# Side-chain changes at a nanobody interface with a CHY-type domain

## The starting design

The starting design is a 123-residue nanobody that sits on a surface made mostly of loops in its target, a CHY-type domain-containing protein from the Terrabacteria group. All structures and binding changes described here come from computational prediction, and none from laboratory measurement.

Target sequence: MSIVPDDRPRVLGPVVDDMTRCVHYQGPTDIIAIRFACCGEYYPCHRCHEETVKHATQQWAAHERDRRAILCGACGHELTIAEYFAATACPRCSALFNERCALHREHYFQLDRS

Starting binder sequence: EVQLVESGGGLVQPGGSLTLSCAASGFTFDDNPFAWYRQAPGKKRELVAGIVSSGITGAMDSVKGRFTISRDNAKNSVYLQMNSLRAEDTAVYYCATDLTYYDDGEDYRKLLWGQGTLVTVSS

Structure prediction before any mutation:
Amino acid sequence: MSIVPDDRPRVLGPVVDDMTRCVHYQGPTDIIAIRFACCGEYYPCHRCHEETVKHATQQWAAHERDRRAILCGACGHELTIAEYFAATACPRCSALFNERCALHREHYFQLDRS
Amino acid sequence: EVQLVESGGGLVQPGGSLTLSCAASGFTFDDNPFAWYRQAPGKKRELVAGIVSSGITGAMDSVKGRFTISRDNAKNSVYLQMNSLRAEDTAVYYCATDLTYYDDGEDYRKLLWGQGTLVTVSS
């Protein structure tokens, strides 16, 4: 029997289930939440954040990739940004992440530009 | 019509094996991720295993090493090979995928479920 910790960070916005899926993205791999640099709170996606808050969104800086900012909704494990960029699945529980998440990284994370 | 139809469930003894199938129709199969979930009586539906369009797979700890998910794009089908079955694997098994749709210029992913297939592991 798998035991899901009940002390995971809260997730804000229009969440629809315990795996942090939201009204916008409900696929079998849409199971992460993002902690936003501007407020420190977890939301399932940028649209959840935009619809919930009144402040401007701020990206995590390129030098902040060691910060924990990704929550796996399947098991509650938190990943650093660097770990998330390298991962196809949660390193704790092996639940697969959405392979199209790279298309949305600019909403959350500053790209490396010289 | 967009559909997922599971099959292959049945009664099996502990230690036995089953292969579940999920036939998909009405959408472009090759681009979609799939997952198997299961729901035992009185319990929440739980993730069992997943497969993404590139073919990378993952399985939850409770079934890792015993269950293998696979896909056959030519047959528009997803499979769950279940080995070393135990009584606690008794559940209705559901295939799931998502479909992208657009509303007012914004993308959404909608979850699609099959109707389920019953697996009973009992002496």

Numbering runs sequentially along each chain and follows no antibody scheme. The binder's CDR3 loop lies along target H24 to P28, with binder R109 forming a salt bridge to target D30 and binder E106, D107 and Y108 gathered around target R47. CDR1 rests on target P28 and T29, while CDR2 meets target T88, L96 and E99. The framework reaches target M19, R21, S94 and A95. Each mutant is built from, and compared with, the best design so far, called the baseline.

## T97->V and L111->H

The binder is altered by T97->V and L111->H, and its predicted grip is thereby greatly loosened. In the baseline, binder T97 only grazes target P28, while L111 lies against target Q26, G27 and P28. The mutant cannot be placed reliably, so its contacts are unknown. A polar histidine may suit this surface poorly, but neither change is isolated, and both are dropped.

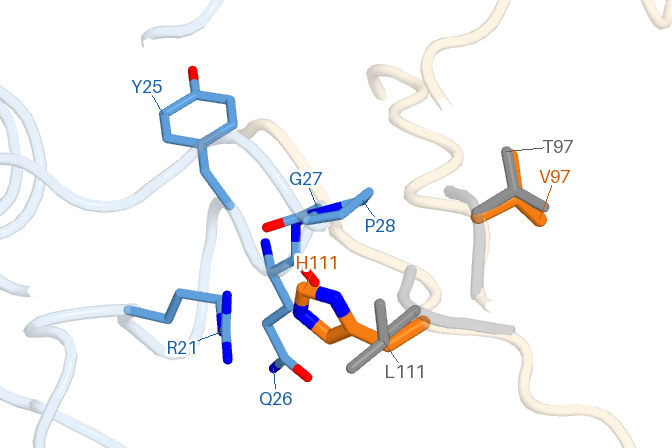
L111->H and T97->V, laid onto the earlier pose near target R21, Y25, Q26, G27 and P28, with old side chains gray, new ones orange and target residues blue. Dashes in these pictures mark polar contacts in a single prediction; the description keeps to bonds found in a majority of the models.

## G58->S and D107->E

The mutant carrying G58->S and D107->E is predicted to bind more tightly than the baseline. Binder G58 hardly reaches target S94 and L96, whereas serine rests on both and hydrogen-bonds to the S94 backbone. Binder E107 keeps the backbone hydrogen bond to target R47, but loses the aspartate's salt bridge to it and the contacts with target Y25. Elsewhere, binder S54 gains a backbone hydrogen bond to target E99, and binder I56 leaves target T88. The gain cannot be assigned to either change alone, and both enter the baseline.

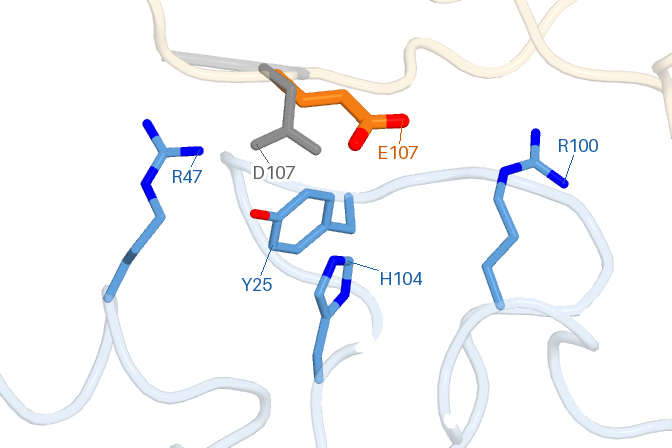
D107->E with target Y25, R47, R100 and H104.

## L111->M

Given L111->M, binding is expected to improve. Methionine keeps the leucine's contacts with target Q26, G27 and P28, extends to R21 and adds a hydrogen bond between its backbone and that of Q26, although binder P33 slips off target P28. A longer, unbranched side chain probably follows this loop more easily. M111 is carried forward.

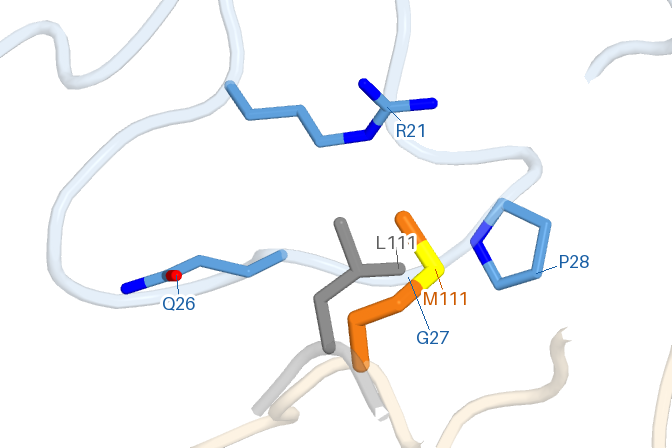
L111->M with target R21, Q26, G27 and P28.

## P33->E

The change is P33->E, and the computed effect is a far looser hold. Glutamate lies against target T29, as proline does, and adds a hydrogen bond to it. However, binder S53 and S54 lose their backbone hydrogen bonds to target E99. The rigid proline may help to position the neighbouring CDR2, in which case a new local bond comes at a greater cost elsewhere. P33 stays.

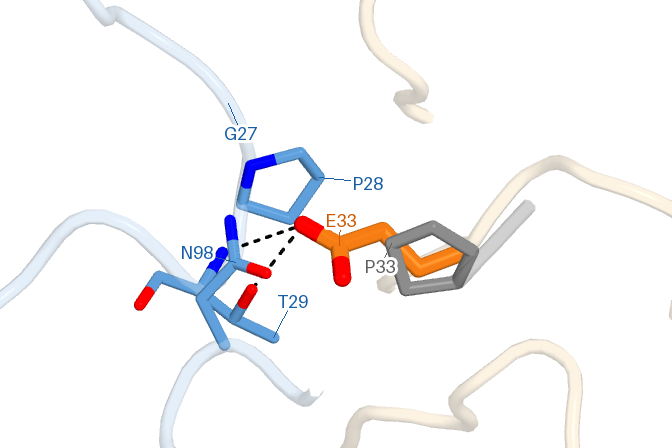
P33->E with target G27, P28, T29 and N98.

## Y108->R

If the binder undergoes Y108->R, the complex is predicted to form much less readily. The tyrosine lies against target H24 and R47 and hydrogen-bonds to the latter. Arginine keeps the H24 contact and bonds to the backbone of target V23, but brings a positive charge close to R47. Repulsion and the loss of the aromatic ring probably outweigh the gains, which include contact between binder E106 and target R47. The baseline keeps Y108.

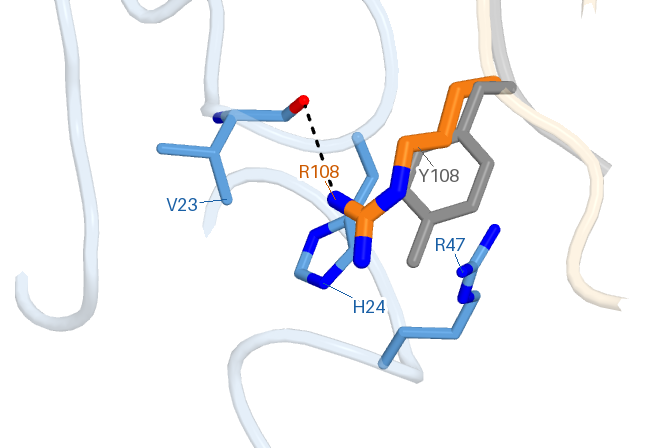
Y108->R with target V23, H24 and R47.

## K110->R

According to the prediction, K110->R makes the binder about as good at holding the target as before. Lysine and arginine both merely brush target Q26, so exchanging one positive side chain for another leaves the interface much as it is. The change is not retained.

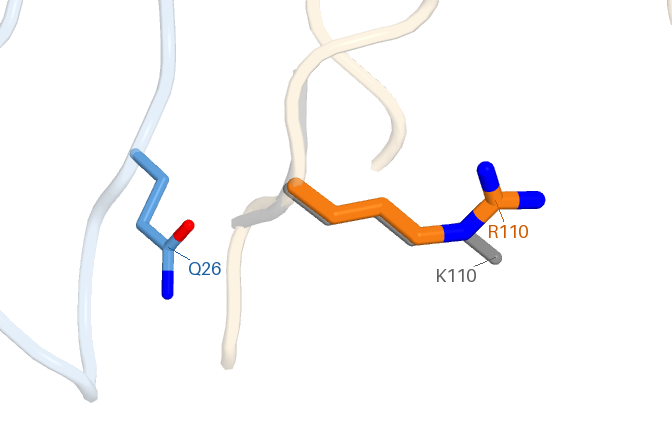
K110->R beside target Q26.

## I56->V

Altering the binder by I56->V leaves its modelled grip roughly unchanged. Isoleucine rests on target T88, while the shorter valine only skims target T88 and L96. That packing therefore appears to contribute little. I56 remains in the baseline.

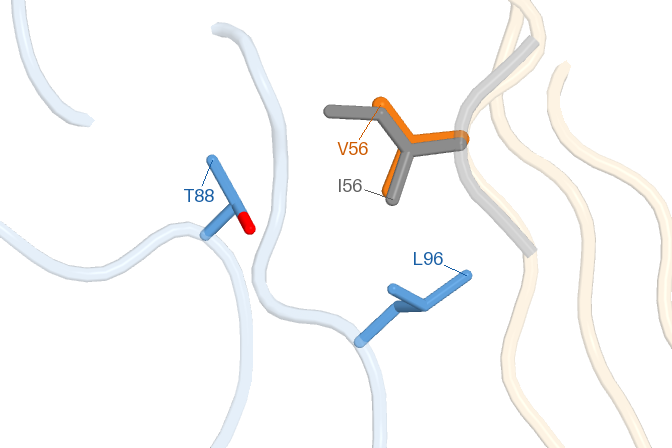
I56->V with target T88 and L96.

## D98->S

The D98->S mutant is computed to bind more tightly than the baseline. Binder D98 lies on target G27 and P28, but its negative charge sits close to target D30. Serine scarcely meets G27 and P28 and is neutral, and binder M60 gains contact with target S94. Relief of charge repulsion plausibly matters more than the lost packing. S98 joins the baseline.

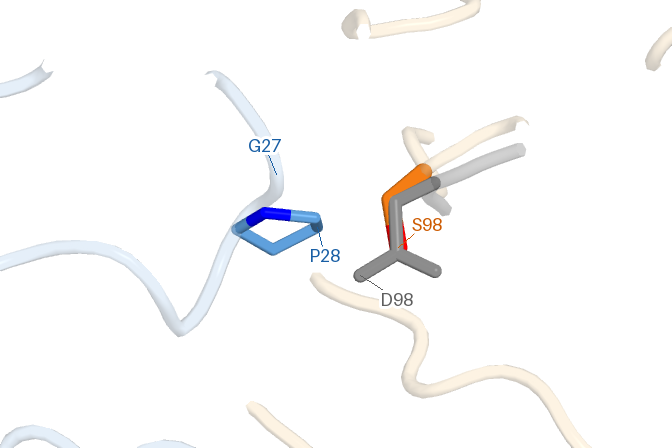
D98->S with target G27 and P28.

## R109->L and M111->N

With R109->L and M111->N, the expected binding is greatly diminished. Binder L109 retains the backbone hydrogen bonds with target H24 and Q26 and the contact with Y25, but cannot form the salt bridge to D30. Binder N111 touches target Q26 and bonds to its backbone, giving up the methionine's contacts with target R21, G27 and P28. Binder I56 also leaves target T88. Either change could account for the decline, and neither is kept.

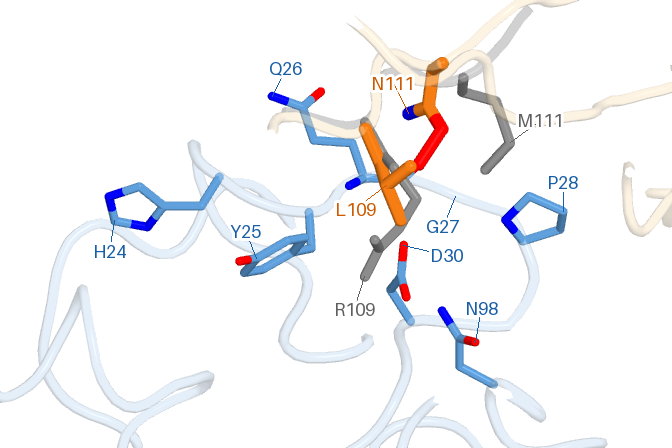
R109->L and M111->N with target H24 to P28, D30 and N98.

## S58->I

For S58->I, the predicted effect is a much looser hold on the target. Isoleucine touches target S94, A95 and L96, but lacks the hydroxyl with which serine bonds to the S94 backbone. Binder I56 and M60 also lose their contacts with target T88 and S94, respectively. The bulky, branched side chain may prop apart surfaces that otherwise fit closely. S58 stays.

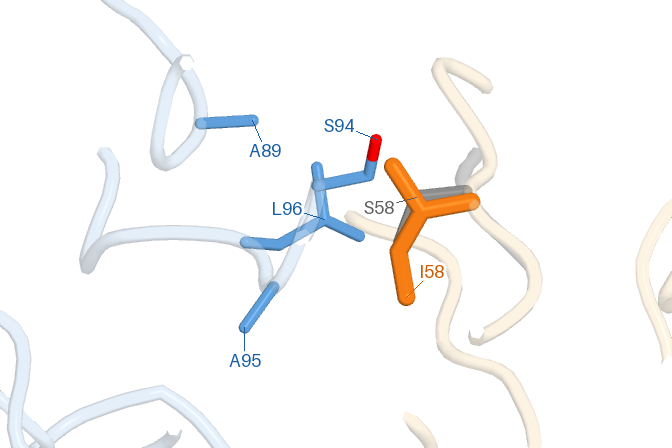
S58->I with target A89, S94, A95 and L96.

## E107->Q

If the binder takes E107->Q, the complex is expected to form about as readily. Both residues make a backbone hydrogen bond to target R47, an interaction that needs no side-chain charge. The negative charge thus seems dispensable here, and the baseline continues with E107.

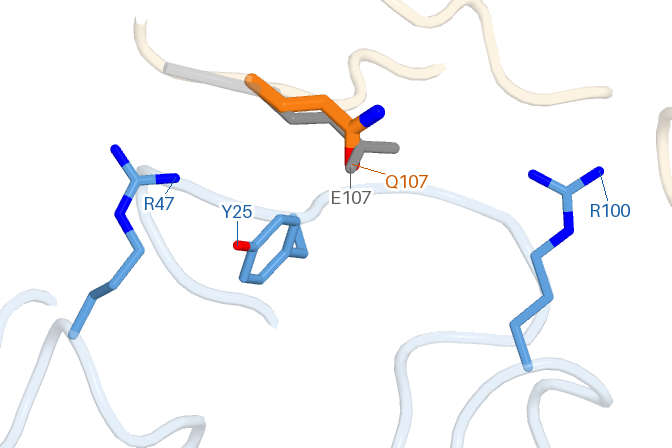
E107->Q with target Y25, R47 and R100.

## A96->W and R109->D

In the prediction, A96->W and R109->D make the binder far worse at holding the target. The binder adopts a different pose, in which W96 covers target Q26, G27 and P28, where alanine only grazes P28. Binder D109 still touches target Y25, but the backbone bonds with target H24 and Q26 and the salt bridge to D30 are gone. Charge reversal near D30 and crowding by tryptophan are both plausible causes. Both changes are discarded.

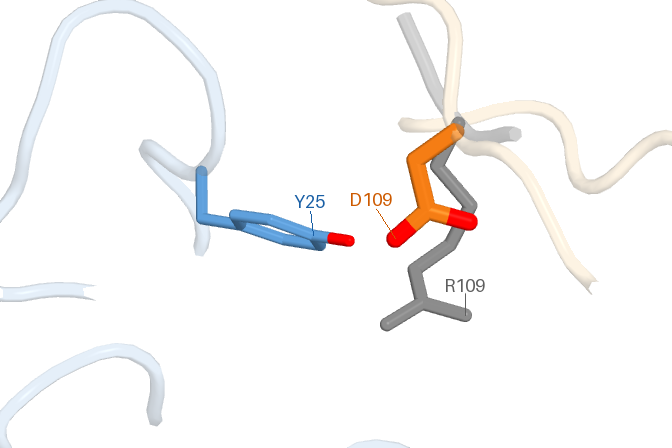
R109->D near target Y25, with the old binder laid onto the new pose.

## M111->V

The binder is altered by M111->V, which loosens its predicted grip. Methionine reaches target R21, G27 and P28 and shares a backbone hydrogen bond with Q26, whereas valine retains only a faint contact with Q26. A short side chain that branches near the backbone seems unable to span this surface. M111 is kept.

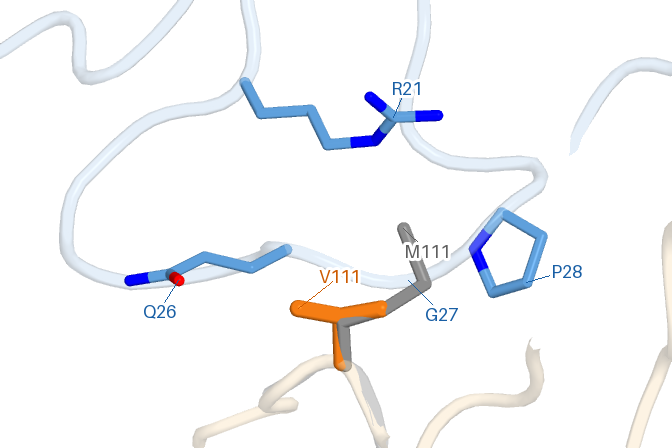
M111->V with target R21, Q26, G27 and P28.

## S58->G and R109->Y

The mutant with S58->G and R109->Y is modelled to bind about as tightly as the baseline. Glycine gives up the hydrogen bond to target S94 and most contact with S94 and L96, and binder M60 also leaves S94. Binder Y109 preserves the backbone bonds with target H24 and Q26 and the packing against Y25, while trading the D30 salt bridge for a hydrogen bond to target R100. The changes may offset each other, or each may matter little. Neither is adopted.

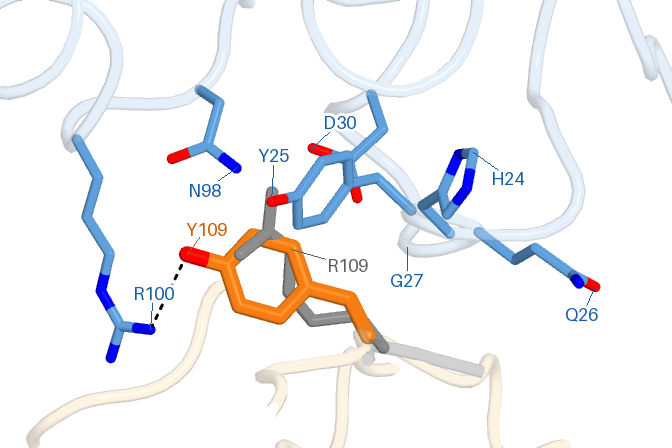
R109->Y with target H24 to G27, D30, N98 and R100.

## K110->Q

Given K110->Q, expected binding is essentially unaltered. Glutamine, like lysine, makes only glancing contact with target Q26, although binder M111 now settles against that residue. Together with the arginine mutant, this suggests that charge at binder position 110 is unimportant. K110 remains.

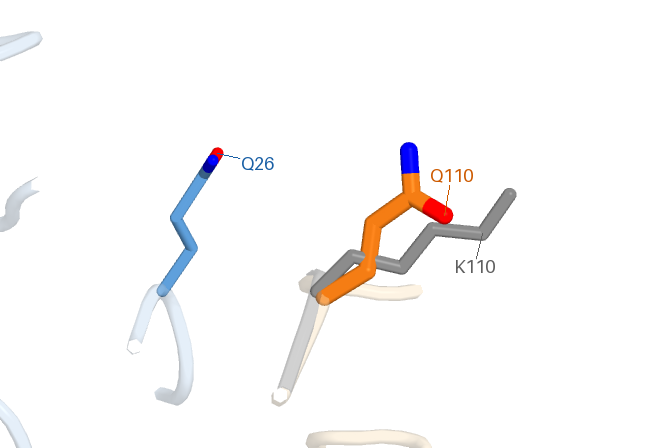
K110->Q beside target Q26.

## S53->Y and S58->I

The changes are S53->Y and S58->I, and the computed hold is far looser. Binder Y53 lies against target E99 without the serine's hydrogen bonds, and binder I58 touches target S94 and L96 without bonding to the S94 backbone. Binder M60 loses target S94 and A95, and binder K64 loses its hydrogen bond to S94. Because S58->I alone is already very damaging in the prediction, the cost of the tyrosine is unclear. The baseline keeps both serines.

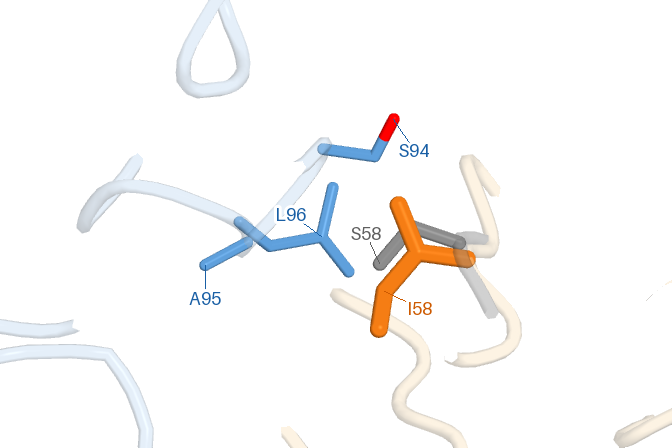
S58->I with target S94, A95 and L96.

## A96->L

If the binder undergoes A96->L, the complex is predicted to form more readily. Leucine sits against target P28, which alanine hardly reaches, and probably fills spare room beside the nonpolar ring. Binder P33, Y37 and M60 gain contacts with target P28, M19 and C93, respectively. In exchange, binder S54 loses its backbone bond to target E99, and binder I56 and M111 leave target T88 and R21. The change is carried forward.

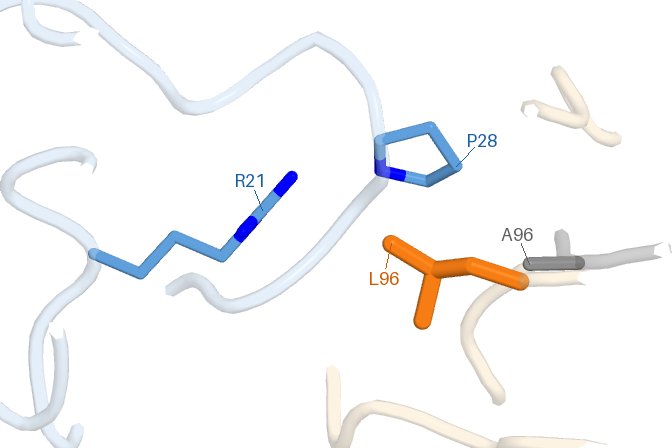
A96->L with target R21 and P28.

## F34->L

According to the prediction, F34->L leaves the binder neither appreciably better nor worse at holding the target. Both side chains only skim target P28, and binder S54 regains its backbone hydrogen bond to target E99 without evident benefit. F34 is retained.

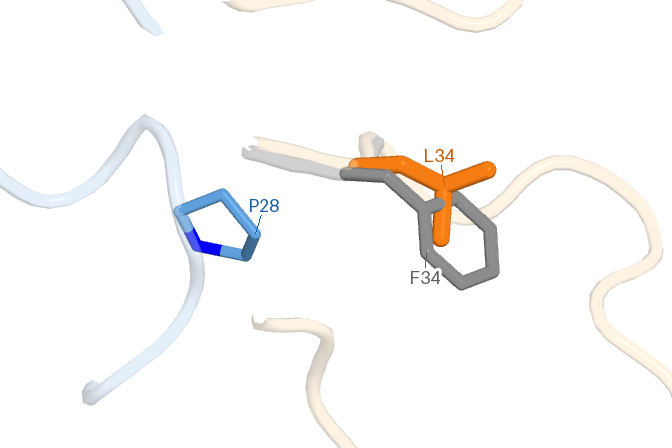
F34->L beside target P28.

## The resulting design and what the target favors

The best design of the series carries G58->S, A96->L, D98->S, D107->E and L111->M. It is predicted to bind far better than the start, and its interface is modelled with confidence.

Final binder sequence: EVQLVESGGGLVQPGGSLTLSCAASGFTFDDNPFAWYRQAPGKKRELVAGIVSSGITSAMDSVKGRFTISRDNAKNSVYLQMNSLRAEDTAVYYCLTSLTYYDDGEEYRKMLWGQGTLVTVSS

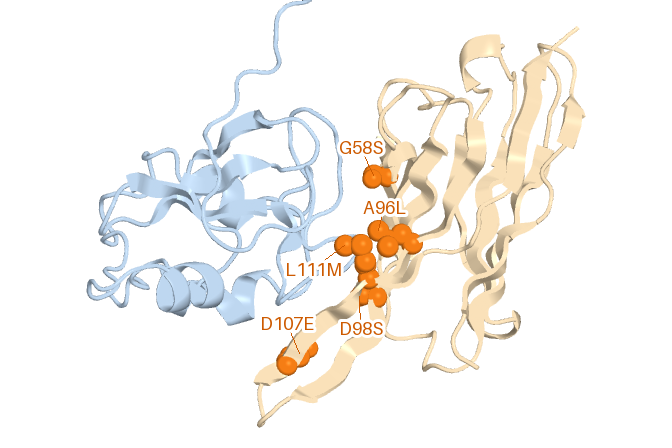
The whole final complex, with the target pale blue, the binder pale orange and side chains that differ from the start as orange spheres.

Along target H24 to P28, the predictions favor backbone hydrogen bonding through binder positions 109 and 111, supported by nonpolar side chains of sufficient reach: leucine at 96, and methionine over leucine or valine at 111. Near target D30, they prefer neutral serine to aspartate at binder 98. Arginine suits binder 109, where tyrosine may be an alternative. Binder Y108 suits target H24 and R47, and binder P33 suits target P28 and T29.

On the other part of the site, the favored design uses small polar residues, with binder S53 and S54 bonding to target E99 and binder S58 to the backbone of target S94. Binder positions 34, 56, 107 and 110 tolerate the substitutions tried. The predictions argue against like charges beside target D30 or R47, glutamate in place of binder P33, and branched bulk at binder position 58.